Reading an antibody interface on a four-helix copper-binding protein, swap by swap

The target is a four-helix bundle copper-binding protein from Priestia. The binder is an antibody Fv, with a heavy chain (HC) and a light chain (LC). Structures and outcomes alike are computed predictions read from modelled complexes; nothing here is measured.

Target sequence: MTKQECLKALRQCLAACNTCYTECLKEKDINHMRECIKTDRQCAMIVSLTMKTIELEGSFVKETCELCAMVCDQCAKECEKHDPPHCKECAQACKVCAAACRELVA
Starting binder, HC then LC: VH: EVQLLESGGGLEQPGGSLRLSCVVSGFTVSSRAMNWVRQAPGKGLEWVAIIKAGSDNTYHADSVKGRFTISRDDSKNTLFLQMNNLRAEDTAVYYCTTTKDSSSDFGMAFWGQGTLVTVSS VL: DIVMTQSPLSLPVSPGEPASISCRSTQSVKKYGTILVDWYLQKPGQSPQLLIYLNWLRLSGVPDRFSGSGSGTYFTLKISRVEAEDFGVYYCVQSLQLPRTFGQGTKLEIK

Predicted complex (target, then binder):
Amino acid sequence: MTKQECLKALRQCLAACNTCYTECLKEKDINHMRECIKTDRQCAMIVSLTMKTIELEGSFVKETCELCAMVCDQCAKECEKHDPPHCKECAQACKVCAAACRELVA
Amino acid sequence: EVQLLESGGGLEQPGGSLRLSCVVSGFTVSSRAMNWVRQAPGKGLEWVAIIKAGSDNTYHADSVKGRFTISRDDSKNTLFLQMNNLRAEDTAVYYCTTTKDSSSDFGMAFWGQGTLVTVSS
Amino acid sequence: DIVMTQSPLSLPVSPGEPASISCRSTQSVKKYGTILVDWYLQKPGQSPQLLIYLNWLRLSGVPDRFSGSGSGTYFTLKISRVEAEDFGVYYCVQSLQLPRTFGQGTKLEIK
């Protein structure tokens, strides 16, 4: 796993989380989407931090990638519960992102 | 350290039975999807069966459905393949496989050394 | 069942040269933007080993000279410079659905 390969997965995950967040706010039954919305937001924040840490070649890259992988796993589990395509796409992007982060720092 | 150790292979007659075991260390056998994959002598790889993580959901290839049963025993941390009504075409090396971690359901990252099953008269 | 067809079945190559192995599926193996194709190497006398999963994700410890790519129903494993330890039989696998299905193998051998 190279830095650039991992950053590509992180960028795709960030976009998927932001799209899922935005589309979940458009759902008729927003109460059903509350946990998904919250998790998308949290995941986007940690993914963004992780991208910056990798780009800076910071001393906490391993710890940040491990946290990102855990947060992406949580987001994937929550998004999988929901039928809309943006939820399924987000779940899949989060699974790929978690795998990439773990391979980078393994 | 993840380790998978197959045993139980040997020579059998057509119509006979064998039970393969795969002793797992480094993780709990129920925490990851577990597979059996076989390779006939001089041939390619064929997926045989899977038992999914955290459930009793199993799936078998059509070539073995009704004759082979994948299972696990969490107390012994062991995966099994019960093979009944053996046929000559079941002759192969049988591999136990699993994913790289419990968070991933992608790829068969760990493989055992294999156990040889020979079915001949 | 999804059939995976590899080409070539035998690939003679000298160490230091590039190699390219292709795999074609009878239908899309894409799930929500992710291509579910894995690549394995089986060296003589050894168990198969995973090299690449999810089309492009290189397993830790696999050298950067290995790369995977592809789209639709056509996938490629590339080795930028073949080394002595790279010889053996390569398999592609789809992991979109059960039964999981392997390609028939490509033997990478010394020219």

Residues are numbered straight along each chain, so antibody positions may differ from standard schemes.

In the starting model, the binder sits mostly on the target's helices, reaching the loop at Met1 and Thr2 and the end at Ala106. From the third HC loop (CDR-H3), Lys100 forms a salt bridge with target Glu103, Ser103 hydrogen-bonds to Asp73, and Phe106 lies against Lys95. The LC covers more ground. In CDR-L1, Tyr32 lies over Lys88, Glu89 and Gln92, and Thr34 touches Gln92 and Val96. Tyr53, a framework residue, contacts Ala99 and both touches and hydrogen-bonds to Glu103. In CDR-L2, Trp56 covers Met1, Glu5 and Ala9, Leu57 covers Met1, Ala99 and Ala100, Arg58 forms a salt bridge with Glu5, and Ser60 hydrogen-bonds to Glu103 through both its backbone and its side chain. This is the first parent sequence.

Is HC F106I, together with LC W56H and R58A, an upgrade? No, a large predicted downgrade, so the parent sequence stays. The model no longer places the binder reliably. Phe106 had touched Lys95, Trp56 had covered Met1, Glu5 and Ala9, and Arg58 had paired with Glu5. Alanine has no charge to offer Glu5, which may be part of the trouble, but the three swaps can't be separated.

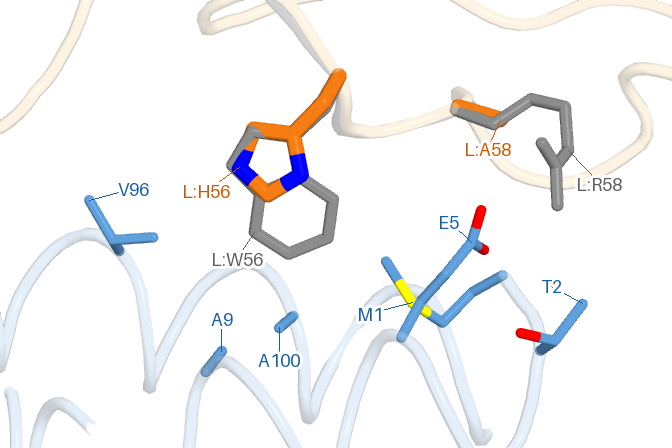
LC W56H and R58A laid onto the earlier design's pose, near target Met1, Glu5 and Ala9; old side chains are gray, new ones orange and target residues blue. In every panel, a dashed line is a polar contact in that particular model; only those that persist from model to model count as bonds in the text.

Would LC Y32K plus T34S tighten or loosen the grip on the target? Loosen it, by a wide predicted margin; the parent sequence is kept. Both residues are in CDR-L1, and the model loses its dependable placement. Tyr32 had spread over Lys88, Glu89 and Gln92, and Thr34 had touched Gln92 and Val96. Lysine lacks tyrosine's flat aromatic ring, a plausible reason for the drop, though serine came along too.

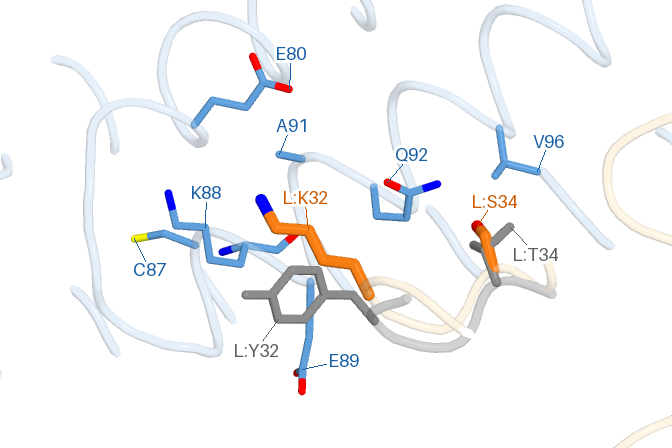
LC Y32K and T34S laid onto the earlier design's pose, near target Lys88, Glu89, Gln92 and Val96.

Is binding better after LC L36D and L57F, or not? Not. It's predicted to be much worse, and the parent sequence stands. Leu36 only grazes Gln92, while Leu57 covers Met1, Ala99 and Ala100. With both changed, no trustworthy arrangement remains. Phenylalanine is bulkier than leucine and may not fit that patch, but the new acid at 36 is an equally open suspect.

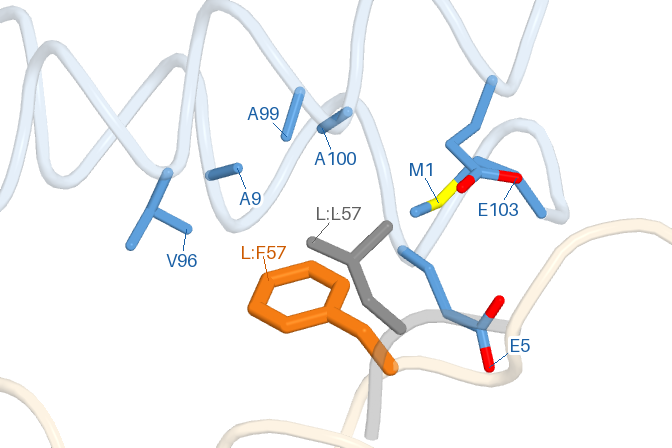
LC L57F beside target Met1, Ala99, Ala100 and Glu103.

Does the trio HC S103N, LC Y32H and LC S60N improve binding to the target? No, it makes predicted binding far worse, and the parent sequence carries on. Before the swaps, Ser103 bonds to Asp73, Tyr32 lies over Lys88, Glu89 and Gln92, and Ser60 holds Glu103. Afterward none of these contacts can be relied on. Histidine is aromatic but smaller than tyrosine, so lost coverage is one possible cause among three.

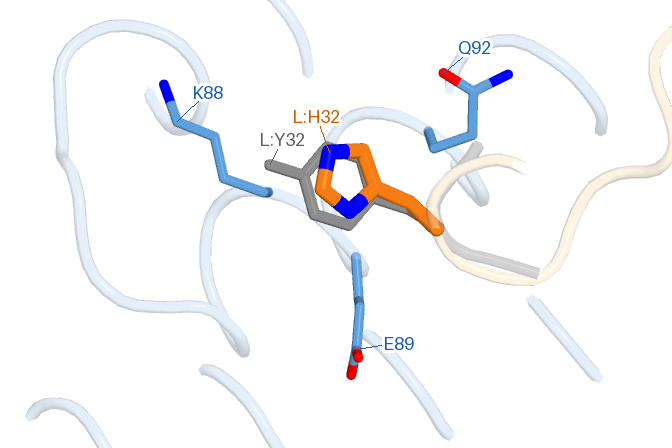
LC Y32H beside target Lys88, Glu89 and Gln92.

What's LC L36V with L57F likely to do to binding? Likely diminish it, and heavily; the parent sequence is unchanged. This variant puts a greasy valine at 36 where an earlier one had an acid, yet the model again fails to settle. So the acid isn't needed for a failure. The shared swap, L57F on the Met1, Ala99 and Ala100 patch, draws more suspicion, perhaps for its bulk, but it is never tried alone.

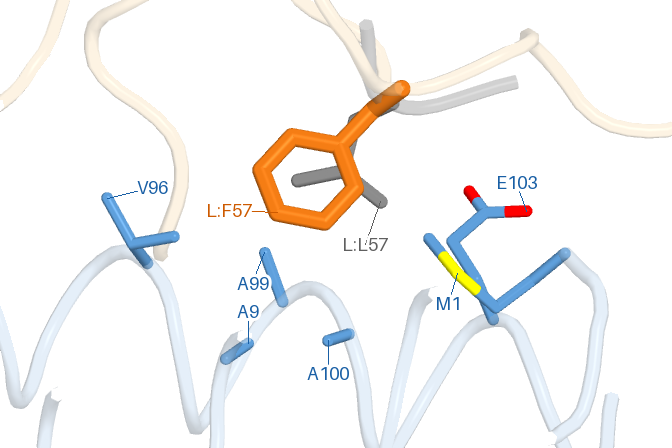
LC L57F beside target Met1, Ala99, Ala100 and Glu103.

Is LC T34E with L57A an upgrade? No, a large predicted downgrade, and the parent sequence remains. Thr34 had touched Gln92 and Val96; Leu57 had covered Met1, Ala99 and Ala100. The modelled placement is now unreliable. Glutamate puts a charge near greasy Val96, and alanine leaves less surface at 57. Either could hurt, and the pairing hides which does.

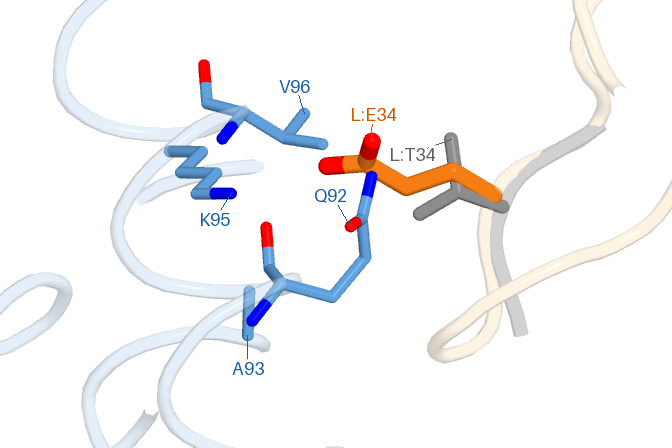
LC T34E laid onto the earlier design's pose, near target Gln92, Lys95 and Val96.

Would HC S103N, LC Y32D and LC S60W tighten or loosen the grip on the target? Loosen it, with a large predicted loss; the parent sequence holds its place. The bond to Asp73, the aromatic cover over Lys88, Glu89 and Gln92, and the Ser60 bonds to Glu103 all lose their dependable model. Tryptophan is far larger than serine and may crowd the tight spot at 60, though the other two swaps could matter as much.

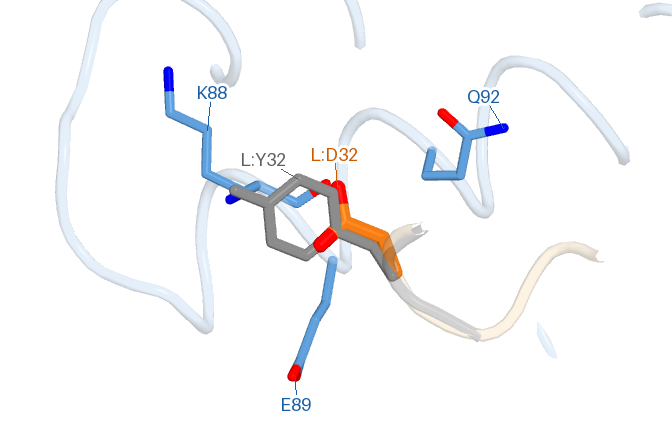
LC Y32D laid onto the earlier design's pose, near target Lys88, Glu89 and Gln92.

Is binding better after HC S103T and LC Y53F, or not? Not. It's predicted to be worse, though the binder still holds a clear position, and the parent sequence is retained. Thr103 keeps the bond to Asp73 and adds contact with it. Phe53 still rests on Ala99 and Glu103 but has no hydroxyl, and its hydrogen bond to Glu103 is gone. That loss is the likeliest explanation. HC Lys100 also touches Glu103 less, while keeping its salt bridge.

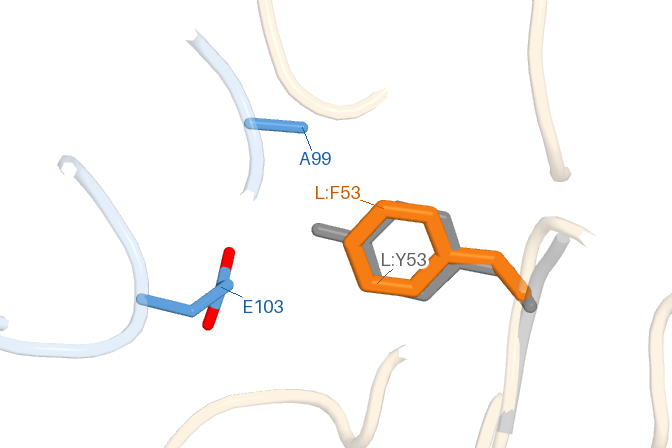
LC Y53F beside target Ala99 and Glu103.

Does the set LC K31T, T34Q and Y53N improve binding to the target? No, it makes predicted binding far worse, so the parent sequence goes on. Lys31 only skims Gln92, Thr34 touches Gln92 and Val96, and Tyr53 both touches and bonds to Glu103. The new model gives no dependable contacts. Asparagine is polar but lacks tyrosine's broad ring, which may cost the cover over Ala99; the other swaps blur the picture.

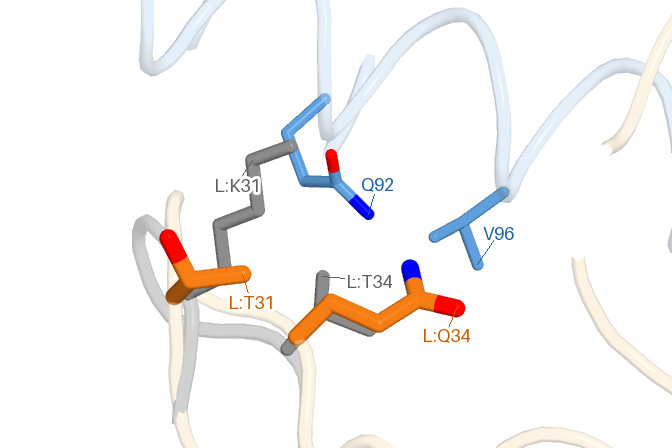
LC K31T and T34Q laid onto the earlier design's pose, near target Gln92 and Val96.

What's LC K31N with Y32N likely to do to binding? Likely diminish it; the parent sequence stays put. Here the model still holds together. Asn31 grazes Gln92 just as Lys31 did, while Asn32 keeps Lys88 and Gln92 but loses Glu89. The smaller, ringless side chain at 32 probably accounts for some of the drop, though the lost charge at 31 can't be excluded.

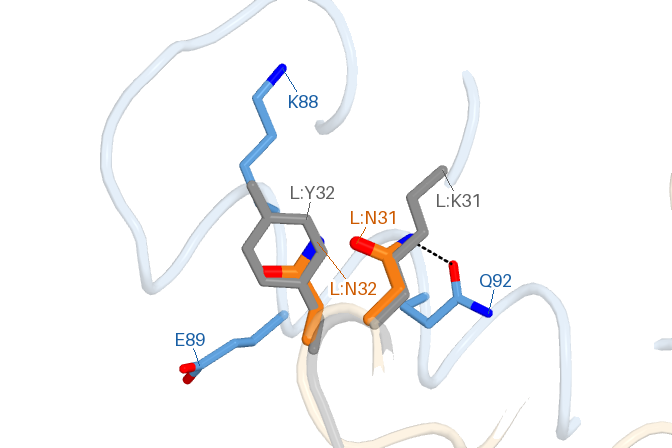
LC K31N and Y32N beside target Lys88, Glu89 and Gln92.

Is LC Y32K with Y53N an upgrade? No, a large predicted downgrade; the parent sequence is kept. This variant removes two tyrosines at once, one over Lys88, Glu89 and Gln92, the other on Ala99 and Glu103. The binder's modelled position becomes unreliable. Losing two aromatic surfaces together is a reasonable explanation, but it doesn't say which tyrosine matters more.

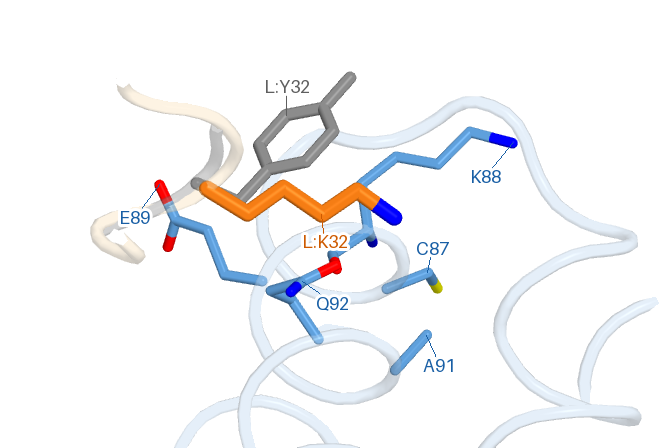
LC Y32K laid onto the earlier design's pose, near target Lys88, Glu89 and Gln92.

Would HC D101W and LC L57I tighten or loosen the grip on the target? Tighten it, by prediction, and both swaps pass into a new parent sequence. In CDR-H3, Asp101 hardly met Arg102; Trp101 now lies against it. Ile57 holds Met1 and gains Glu103, giving up some alanine contact. HC Ser103 also settles against Asp73, while Lys100 touches Glu103 less. Tryptophan's larger surface may help most, but the two swaps are not separated.

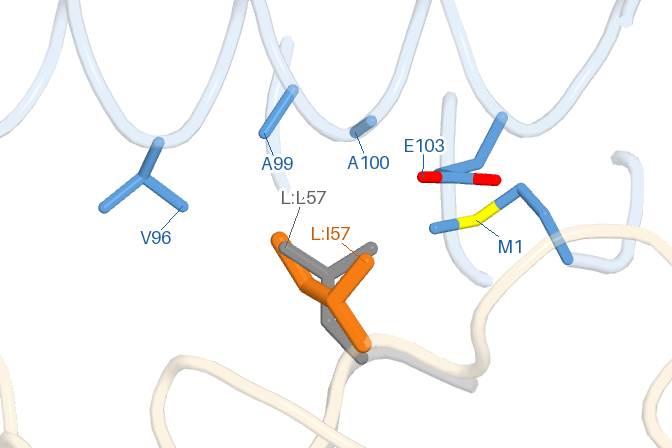
LC L57I beside target Met1, Ala99, Ala100 and Glu103.

Is binding better after LC R58L and S60Y, or not? Not. It's predicted to be much worse, and the new parent sequence stands. Arg58 pairs with Glu5, and Ser60 bonds to Glu103 by backbone and side chain. Neither contact survives in a dependable model. Leucine carries no charge for Glu5, and tyrosine is much bulkier than serine, so both swaps are plausible culprits.

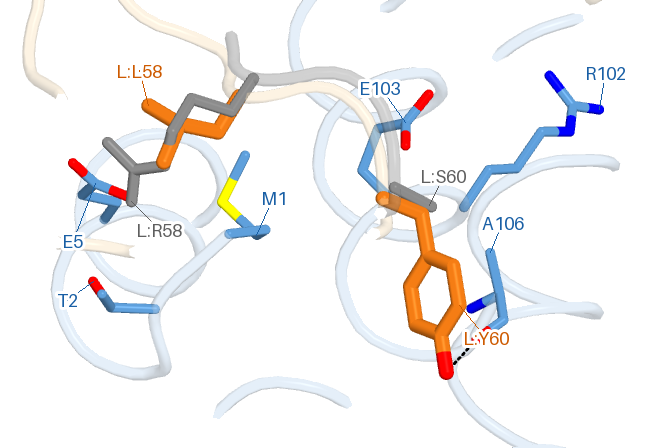
LC R58L and S60Y beside target Glu5, Arg102, Glu103 and Ala106.

Does pairing HC F106I with LC R58G improve binding to the target? No, it makes predicted binding far worse; the parent sequence is unchanged. Phe106 lies on Lys95 and Arg58 pairs with Glu5, and the model loses its firm placement for both. Glycine has no side chain to meet Glu5, which may explain much of it. The contacts don't show what isoleucine contributes.

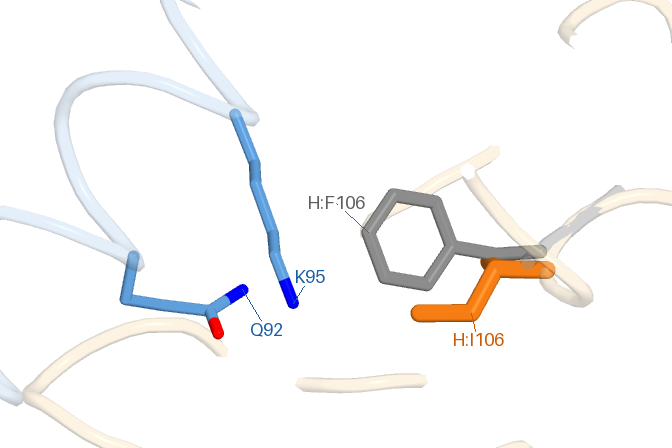
HC F106I laid onto the earlier design's pose, near target Gln92 and Lys95.

What's HC K100R with F106Y likely to do to binding? Likely enhance it, so both swaps join the parent sequence. Arg100 keeps the salt bridge to Glu103, as its positive charge allows. Tyr106 gives up Phe106's contact with Lys95 and hydrogen-bonds to Gln92 instead, a bond phenylalanine's side chain can't make. LC Ser60 trades its bond to the Glu103 side chain for one to the backbone of Ala106. The new Gln92 bond may help, though credit is shared.

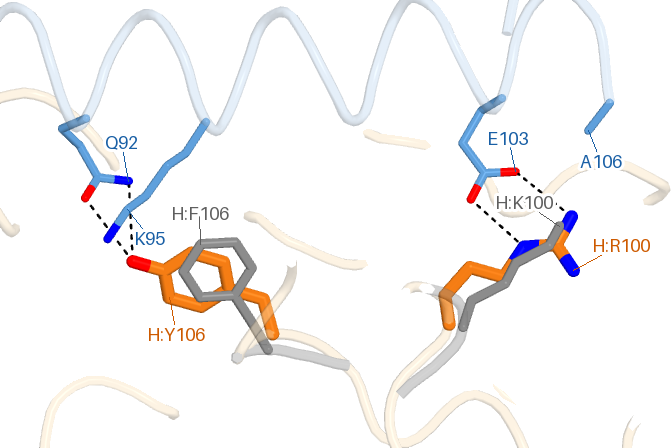
HC K100R and F106Y beside target Gln92, Lys95, Glu103 and Ala106.

Is LC Y53S with I57Y an upgrade? No, a large predicted downgrade, and the parent sequence continues. Tyr53 touches Ala99 and Glu103 and bonds to the latter; Ile57 covers Met1, Ala99 and Glu103. The variant has no reliable modelled placement. Serine can still form hydrogen bonds but offers little surface, a possible cause, while the bulky tyrosine at 57 may also be at fault.

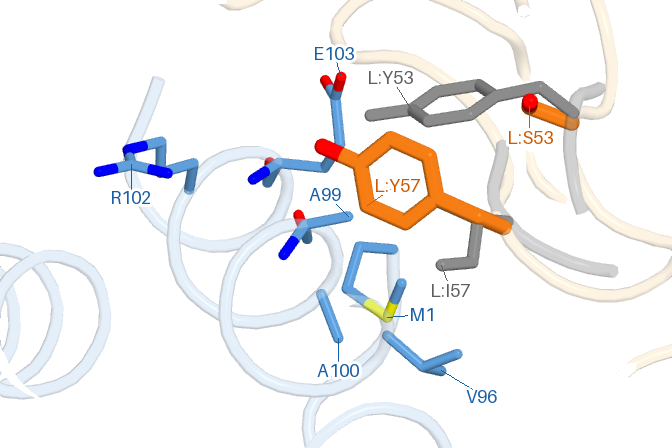
LC Y53S and I57Y laid onto the earlier design's pose, near target Met1, Ala99 and Glu103.

Would HC S31D, HC Y106D and LC R100Y tighten or loosen the grip on the target? Tighten it, by prediction, and all three swaps enter the parent sequence. Oddly, none of the new residues makes a steady contact, and Tyr106's bond to Gln92 is lost. Instead, neighboring HC Asp105 now touches Lys95 and forms a salt bridge with it, opposite charges meeting. LC Lys31 gains Gln92 as Thr34 lets it go, and HC Ser103 drops a bond to Arg102. The Asp105 pairing may explain the gain, but the contacts don't show which swap brings it about.

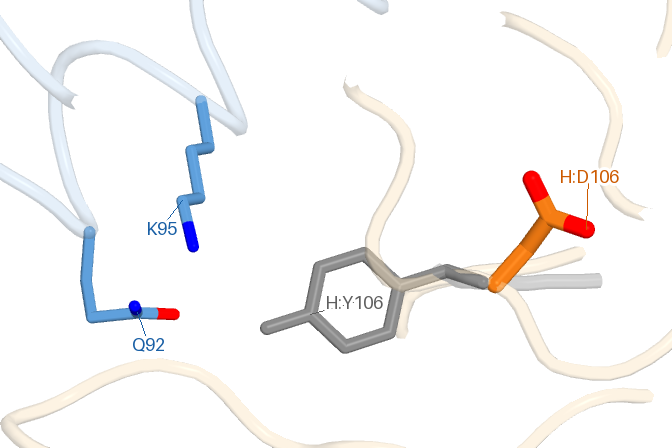
HC Y106D beside target Gln92 and Lys95.

This last parent sequence is the overall best, predicted to bind far better than the starting design.

Final binder, HC then LC: VH: EVQLLESGGGLEQPGGSLRLSCVVSGFTVSDRAMNWVRQAPGKGLEWVAIIKAGSDNTYHADSVKGRFTISRDDSKNTLFLQMNNLRAEDTAVYYCTTTRWSSSDDGMAFWGQGTLVTVSS VL: DIVMTQSPLSLPVSPGEPASISCRSTQSVKKYGTILVDWYLQKPGQSPQLLIYLNWIRLSGVPDRFSGSGSGTYFTLKISRVEAEDFGVYYCVQSLQLPYTFGQGTKLEIK

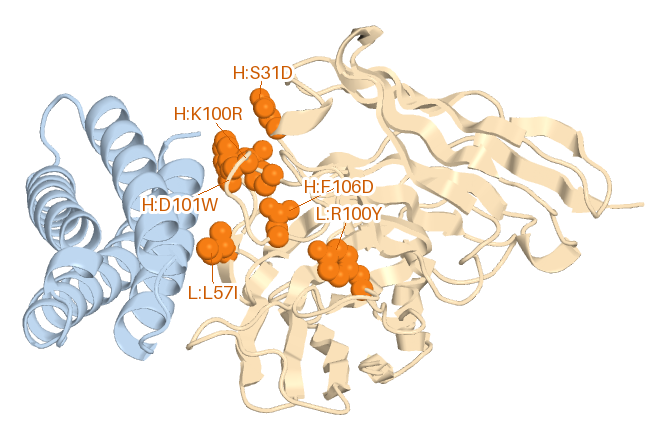
The whole final complex, with the target pale blue, the binder pale orange, and the side chains that differ from the start shown as orange spheres.

What does this target want from a binder? The predictions favor a broad LC surface across the helices, with HC charges at the edge. Tyrosine suits LC 32, over Lys88, Glu89 and Gln92; lysine, histidine, aspartate and asparagine all appear in losing variants. LC 53 also favors tyrosine, which combines a ring with a hydrogen bond to Glu103. Keep the small threonine at LC 34 and the broad tryptophan at LC 56. LC 57 seems to want a mid-sized greasy side chain: leucine and isoleucine serve, while alanine, phenylalanine and tyrosine appear only in losing company. Arginine at LC 58 answers Glu5, and small serine at LC 60 bonds near Glu103 and Ala106.

On the HC, a positive charge at 100 meets Glu103, tryptophan at 101 covers Arg102, serine at 103 bonds to Asp73, and aspartate at 105 pairs with Lys95. Position 106 is less clear: tyrosine and then aspartate arrive with predicted gains, isoleucine only with losses. Avoid stripping the LC tyrosines, removing the charge facing Glu5, or crowding LC 60. Because every variant combines swaps, these are leanings rather than proof for any single residue.